Interviewer: The target is an SgcJ/EcaC family oxidoreductase from Actinomycetes.

Target sequence: MTGEAARTTDTDRTRAVWATMARGWKAGSAELFASIFAEDVDFISVRGTAEKGRERVRARHALLFEGQYRDTVLEIRPDLVRHLRGGAVIVHATTRVIRPDGSSMSLTHAQAVLVEDAGAWHIAAFHNMIPAVP

Starting nanobody, numbered sequentially: QVQLQESGGGLVQAGGSLRLSCAASGTISIIDVVGWYRQAPGKERELVAGIAKSGVADYADSVKSRFTISRDNAKNTVYLQMNSLKPEDTAVYYCAADDLYNILKEYWGQGTQVTVSS

Predicted complex (target, then binder):
Amino acid sequence: MTGEAARTTDTDRTRAVWATMARGWKAGSAELFASIFAEDVDFISVRGTAEKGRERVRARHALLFEGQYRDTVLEIRPDLVRHLRGGAVIVHATTRVIRPDGSSMSLTHAQAVLVEDAGAWHIAAFHNMIPAVP
Amino acid sequence: QVQLQESGGGLVQAGGSLRLSCAASGTISIIDVVGWYRQAPGKERELVAGIAKSGVADYADSVKSRFTISRDNAKNTVYLQMNSLKPEDTAVYYCAADDLYNILKEYWGQGTQVTVSS
């Protein structure tokens, strides 16, 4: 019971990052979406474009949520969650952007490095990509 | 294919105004968000303002209240009205557009020089 509860709590903490990301996306809220990134995040978009810092990520997504991502839903499936020495966590995730009609706009793979600060997890590095082979 | 052509740059005294235009041609139905970016010597390129097809706009804090972005969908042109210009606004200004259907594609203009003298 105790060990099981402790593991559930740790898993829930890292899950909150993805849940908040998806919630921000669904709401079209760039502020909420960006809140799970570290202030100095290293972010690489699906286009391979590097954005330094949470504010750059927010500004870009504010426009995207009014454009190509408007009314879409982000589905996120963490495929790998691996704790590193020093407390960082590597996550590999499969993500899908789903249009209002249910069709998939994209399927991407992401690698993220998560760090904990004051009981909250943030993404310190994020790298998104479209796999070359399905 | 989409081509973007900037115009309206030039030399202006501090406190002055300029209006940049970004005219789109080609397969214009696939153009989505259009943004104005600028790059000053020795600095990273930064988003200045952007406008969605709906007309909703967002601005960098450094230009909010001084710059206005607008979109004329009938002319396939996006404008950046720049008022109260400062020497630190000196940069090459680029327009860029997102592809509505292909998240990997973006279209860029060649850039137009804006120089603000004291």
């Amino acid at each position: 019971m105790t060990g099981e509860a402790a593991r559930t709590t740790d898993t829930d903490r890292t899950r909150a990052v993805w849940a908040t990301m998806a919630r921000g996306w669904k709401a079209g809220s760039a502020e909420l979406f960006a809140s799970i990134f570290a202030e100095d995040v290293d972010f690489i978009s699906v286009r391979g474009t590097a954005e330094k810092g949470r504010e750059r990520v927010r500004a870009r997504h504010a426009l995207l949520f009014e454009g190509q991502y408007r009314d879409t839903v982000l589905e996120i499936r963490p495929d790998l969650v691996r704790h590193l020495r020093g407390g960082a966590v590597i996550v590999h995730a499969t993500t899908r952007v789903i249009r209002p009609d249910g069709s998939s706009m994209s399927l991407t793979h992401a690698q993220a490095v998560l760090v904990e600060d004051a009981g909250a997890w943030h993404i310190a590095a994020f790298h998104n990509m479209i796999p070359a082979v399905p | 294919q989409v081509q973007l052509q900037e115009s309206g740059g030039g030399l202006v005294q501090a406190g002055g105004s300029l209006r940049l235009s970004c005219a789109a041609s080609g397969t214009i139905s696939i153009i989505d968000v259009v943004g104005w970016y600028r790059q000053a010597p020795g600095k990273e390129r930064e988003l200045v303002a952007g406008i969605a097809k709906s007309g909703v706009a967002d601005y960098a804090d450094s230009v909010k209240s001084r710059f206005t972005i607008s979109r004329d969908n009938a002319k396939n042109t996006v404008y950046l009205q720049m008022n109260s210009l400062k020497p630190e606004d000196t940069a090459v200004y680029y327009c860029a557009a997102d592809d509505l259907y292909n998240i990997l594609k973006e279209y860029w203009g060649q850039g137009t020089q804006v120089t603000v003298s004291s």

Designer: Every structure and binding effect here is a model's prediction, with nothing measured.

Interviewer: What's your estimate for the first step, G50P+L104S in the nanobody?

Designer: It weakens binding greatly, by this estimate, leaving no reliable pose. Binder Gly50 grazes target Leu63, while CDR3's Leu104 rests against target Val46, Arg47 and Ile130. Proline's rigidity or serine's smaller, polar side chain could be responsible.

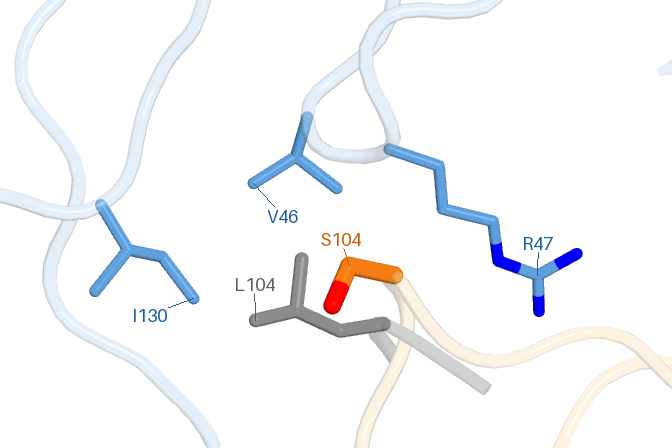
L104S laid onto the earlier pose near target Val46, Arg47 and Ile130, with the old side chain gray, the new orange and target residues blue. Throughout, dashed lines are the polar contacts of just the one model drawn; only those that persist from model to model count as bonds in the text.

Interviewer: Where does D32G+S54V land relative to the incumbent, our best so far?

Designer: Far below it in the predictions, with placement uncertain. The replacements remove CDR1's Asp32, which hydrogen-bonds to target Gln68's backbone, and CDR2's Ser54, which skims target Glu66 and Arg70. Their effects can't be separated.

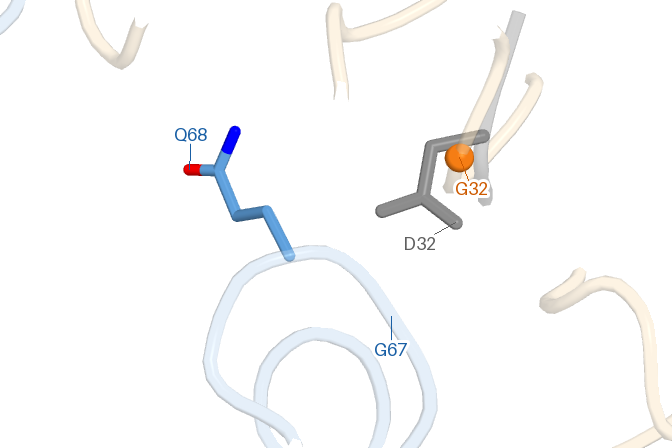
D32G near target Gly67 and Gln68.

Interviewer: What's the verdict on A52L+L100Y?

Designer: Very unfavourable for predicted binding, again without a dependable pose. Binder Ala52 sits against target Glu66, and binder Leu100 brushes target Gln68. Either larger side chain might crowd the interface.

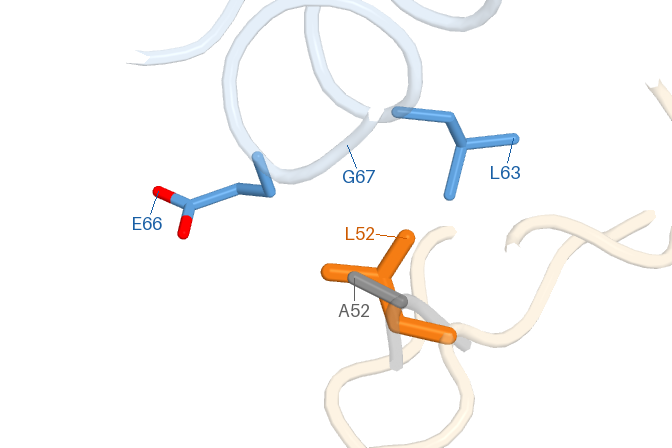
A52L near target Leu63, Glu66 and Gly67.

Interviewer: With D32S, is binding tightened or loosened?

Designer: Tightened, by the model's reckoning, making this the incumbent. Serine keeps contact with target Gly67 but loses aspartate's hydrogen bond to Gln68, so the contacts don't explain the gain. Perhaps a small neutral group is easier to bury here.

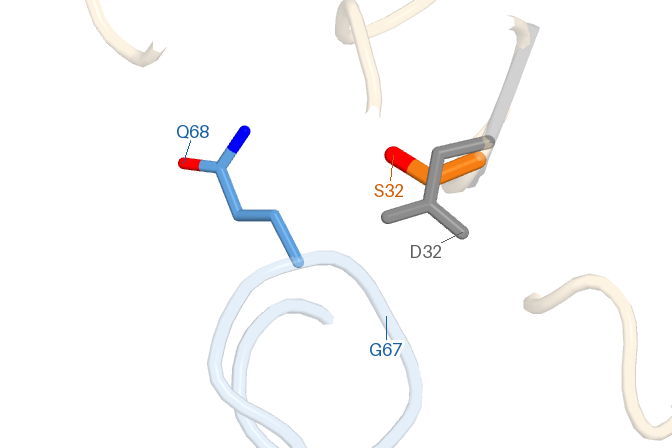
D32S beside target Gly67 and Gln68.

Interviewer: Is D98N worth synthesizing for tighter binding?

Designer: No, it's predicted to bind far worse. CDR3's Asp98 forms salt bridges with target Arg47 and Arg60, whereas asparagine merely leans on Gln68. The shapes are similar, so the missing charge probably matters.

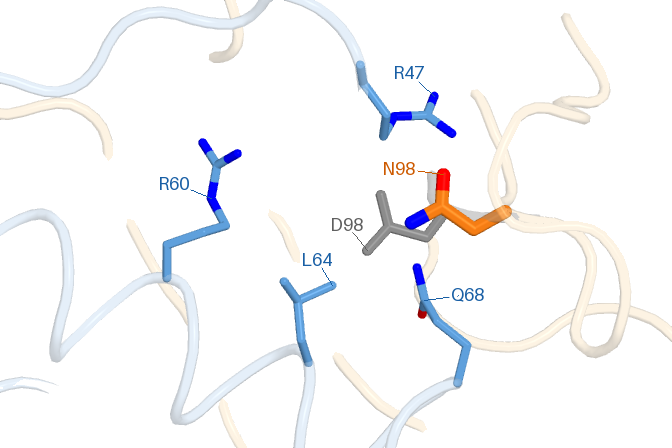
D98N among target Arg47, Arg60, Leu64 and Gln68.

Interviewer: Does V33I+E106Q strengthen, weaken or preserve binding?

Designer: Strengthens it, by this estimate, and both replacements carry forward. In CDR1, isoleucine extends valine's hydrophobic contact from target Leu63 to Leu64. In CDR3, glutamine stays against target Arg47 without glutamate's salt bridge. Binder Asp58 also trades target Arg58 for Arg56 and Arg60. Neither replacement can take sole credit.

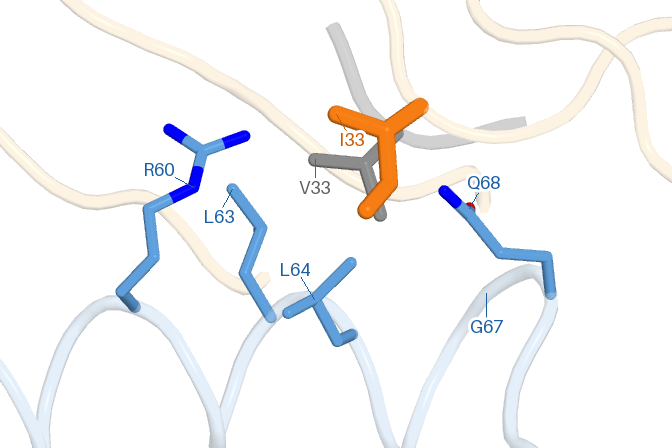
V33I near target Arg60, Leu63, Leu64, Gly67 and Gln68.

Interviewer: Where does Y101F land?

Designer: Below the incumbent, as computed. This CDR3 position keeps its backbone hydrogen bond to target Arg99, so the contacts don't reveal why losing the hydroxyl hurts.

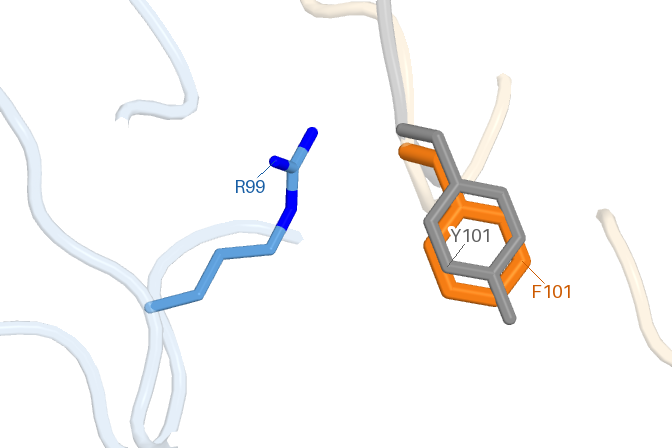
Y101F beside target Arg99.

Interviewer: And the verdict on V56A+I103P?

Designer: Neutral: predicted binding is about unchanged, so the incumbent stays. In CDR2, alanine retreats from target Leu63 and Glu66. In CDR3, proline trades isoleucine's contacts with target Val46, Ser106 and Ile130 for Tyr69, retaining Met105 and the backbone hydrogen bond to Arg47.

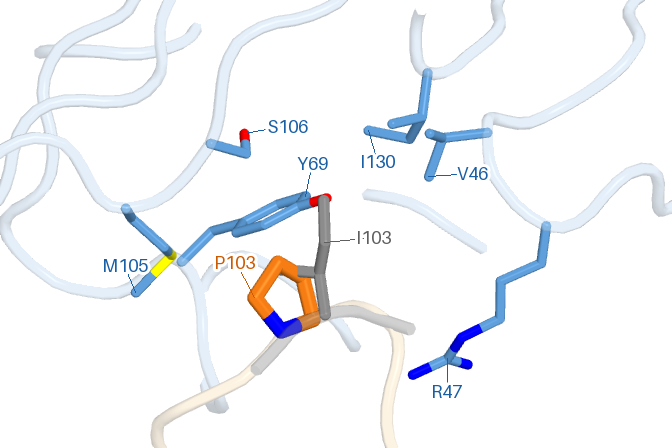
I103P among target Val46, Arg47, Tyr69, Met105, Ser106 and Ile130.

Interviewer: Does Y59L+D99L tighten or loosen things?

Designer: Predicted binding tightens, and the pair joins the incumbent. Neither leucine makes much contact: binder position 59 loses its backbone hydrogen bond to target Arg56, and position 99 still only grazes target Gln68. The benefit may be indirect, since binder Ser32 now bonds to Gln68's backbone, while binder Ile33 and Ala52 gain contact with target Gly67 and Glu66, respectively.

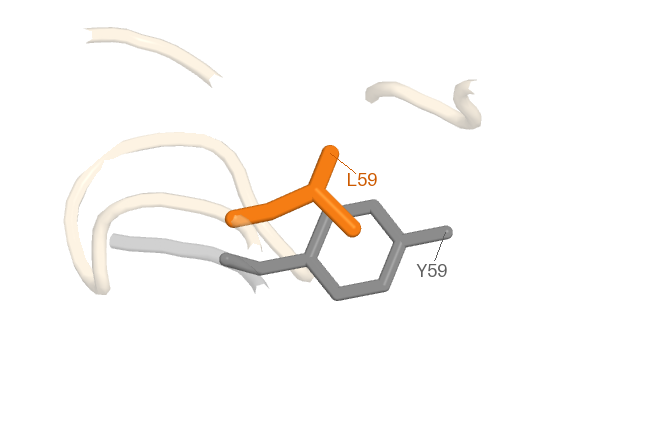
Y59L, with no target residue close enough to draw.

Interviewer: Would V56R be worth making?

Designer: Probably not; computed binding looks unchanged. Valine rests on target Glu66. Arginine adds a salt bridge to it and reaches Ala62 and Leu63, but approaches the target's like-charged Arg58. Attraction and repulsion may cancel.

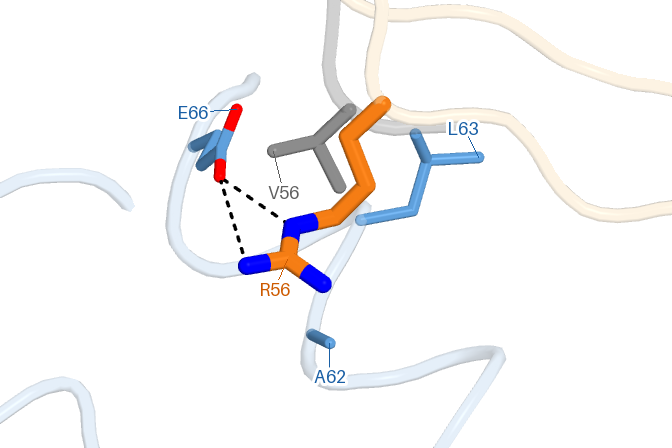
V56R near target Ala62, Leu63 and Glu66.

Interviewer: Your best estimate for I33F?

Designer: Much weaker binding, by this estimate. Isoleucine nestles against target Leu63, Leu64 and Gly67, while phenylalanine keeps only Leu63. A broad, flat ring apparently fits this helical surface poorly.

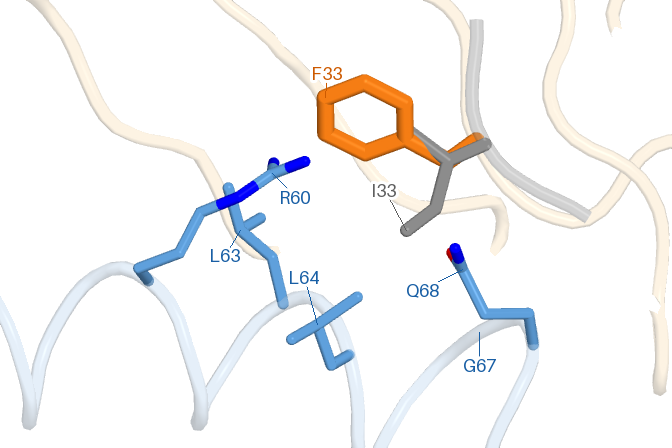
I33F near target Arg60, Leu63, Leu64, Gly67 and Gln68.

Interviewer: How does G50V compare with the incumbent?

Designer: It's predicted to fall far below. Valine meets target Leu63 more fully than glycine does, but binder Ser32 loses its bond to target Gln68's backbone, and binder Ile33 loses target Leu64. The added side chain may unsettle its neighbours.

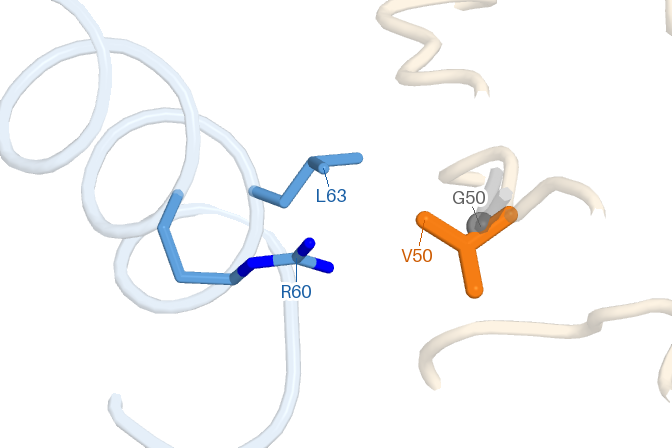
G50V beside target Arg60 and Leu63.

Interviewer: What's the verdict on S29F+I103N?

Designer: Neutral in the model, so neither is kept. CDR1's position 29 makes no lasting contact either way. Asparagine gives up isoleucine's contact with target Val46 but hydrogen-bonds to Tyr69 and Ser106. The backbone bond to target Arg47 survives, as with proline, and may matter more than the side chain.

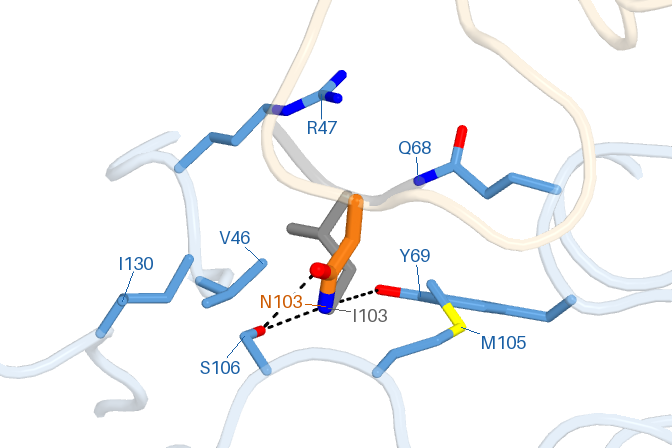
I103N among target Val46, Arg47, Gln68, Tyr69, Met105, Ser106 and Ile130.

Interviewer: With I28T, tighter or looser?

Designer: Seemingly neither, in the prediction. Neither side chain at this CDR1 position steadily engages the target, and the incumbent stands.

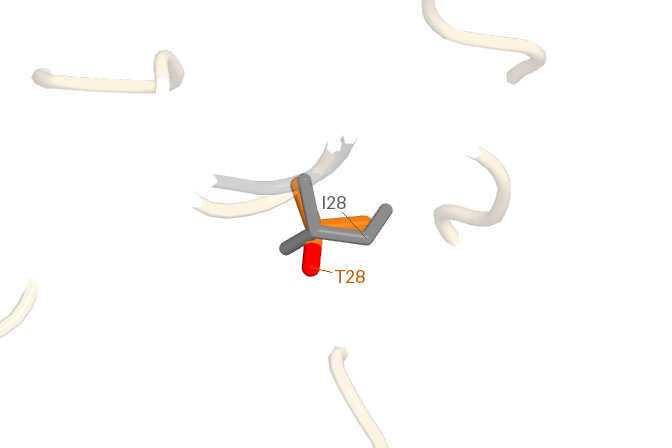
I28T, with no target residue within drawing range.

Interviewer: Is D98E worth synthesizing?

Designer: Probably not; expected binding is about the same. Glutamate preserves aspartate's salt bridge with target Arg47. Set beside the asparagine result, that suggests charge matters more than length.

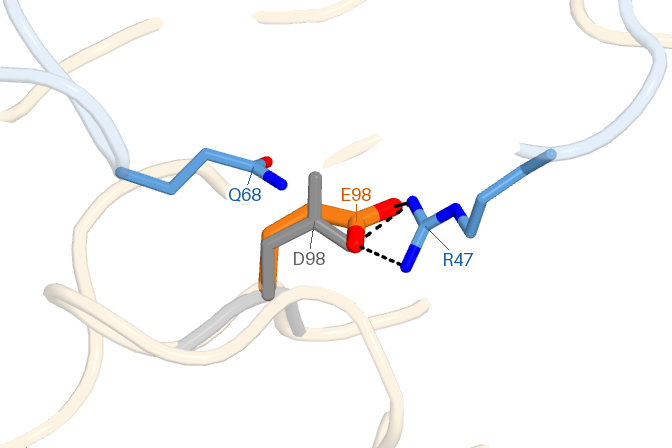
D98E beside target Arg47 and Gln68.

Interviewer: What would D58S+L59I do to binding?

Designer: Weaken it greatly, by this estimate. In CDR2, serine reduces aspartate's salt bridge with target Arg56 to a hydrogen bond and loses target Leu63. Isoleucine gains a backbone bond to Arg56, which leucine only brushes. The lost charge is a plausible cause, but isn't isolated.

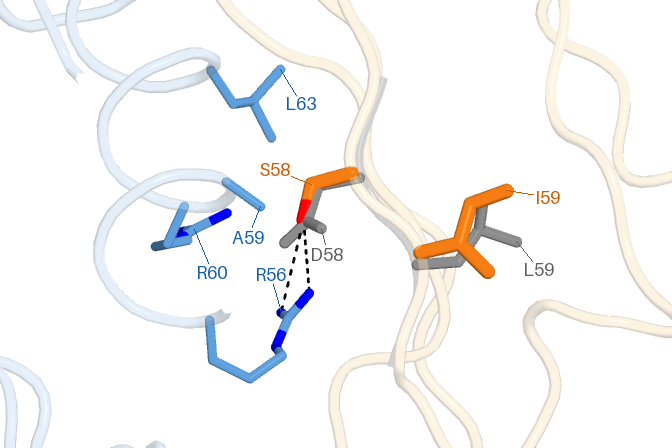
D58S+L59I near target Arg56, Ala59, Arg60 and Leu63.

Interviewer: Where does G50I+I51R land?

Designer: Below the incumbent, as modelled. Both CDR2 positions start out grazing target Leu63; the new isoleucine does no more, and arginine loses touch. Binder Ser32 and Ile33 lose the same contacts as with G50V. The drop is smaller, though, so bulk alone can't explain position 50.

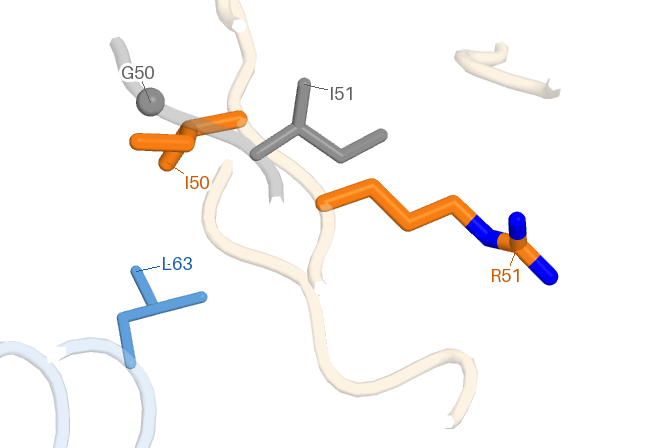
G50I+I51R beside target Leu63.

Interviewer: And the verdict on S32Y+D98N?

Designer: Strongly unfavourable for predicted binding, with no trustworthy pose. Tyrosine puts a large ring where serine fits against target Gly67 and Gln68, and asparagine removes the charge facing target Arg47. D98N was damaging alone, so tyrosine's share is unknown.

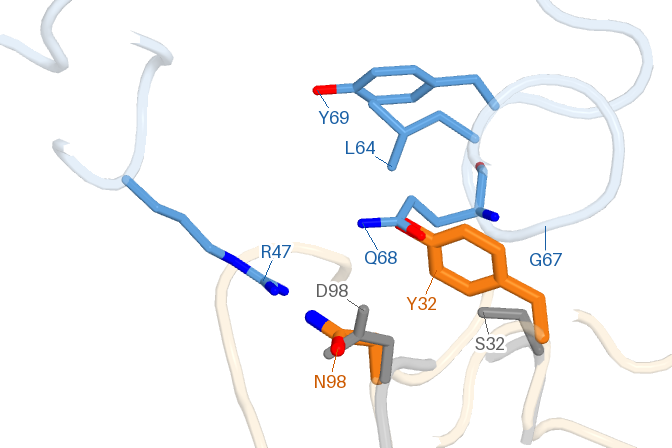
S32Y+D98N laid onto the earlier pose near target Arg47, Leu64, Gly67, Gln68 and Tyr69.

Interviewer: Which design comes out best overall?

Designer: The one carrying D32S+V33I+Y59L+D99L+E106Q. It's predicted to bind far better than the start, with a confidently modelled interface.

Final sequence: QVQLQESGGGLVQAGGSLRLSCAASGTISIISIVGWYRQAPGKERELVAGIAKSGVADLADSVKSRFTISRDNAKNTVYLQMNSLKPEDTAVYYCAADLLYNILKQYWGQGTQVTVSS

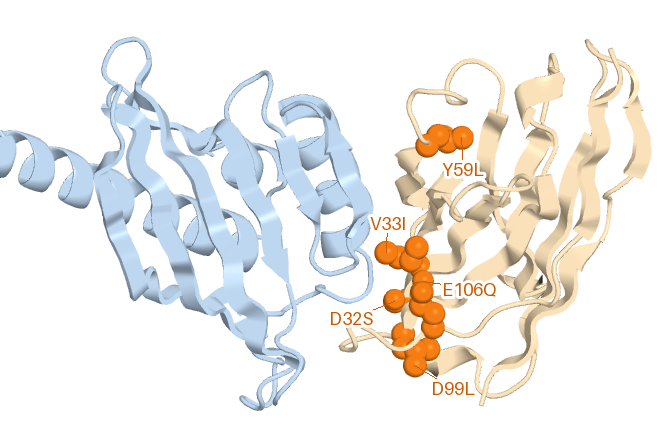
The final complex, with the target pale blue, the binder pale orange and side chains that differ from the start as orange spheres.

Interviewer: So what does this target want from a binder?

Designer: The predictions favor an acidic side chain at binder position 98, facing target Arg47, and probably aspartate at 58, facing target Arg56. Along the target's stretch from Leu63 to Gln68, they favor small, neutral serine at 32, a branched aliphatic residue such as isoleucine at 33, and glycine at 50.

In CDR3, they prefer tyrosine to phenylalanine at 101, beside target Thr72, Arg99 and Pro100. Position 103 anchors to target Arg47 through its backbone and seems tolerant of different side chains. Binder Ala52 against target Glu66 and binder Leu104 against target Ile130 are prudent to keep, though neither was changed alone. Binder positions 28, 29 and 56 look permissive.

Avoid neutralizing position 98, putting phenylalanine at 33 or filling the space at 50, and don't assume that an extra contact means tighter predicted binding.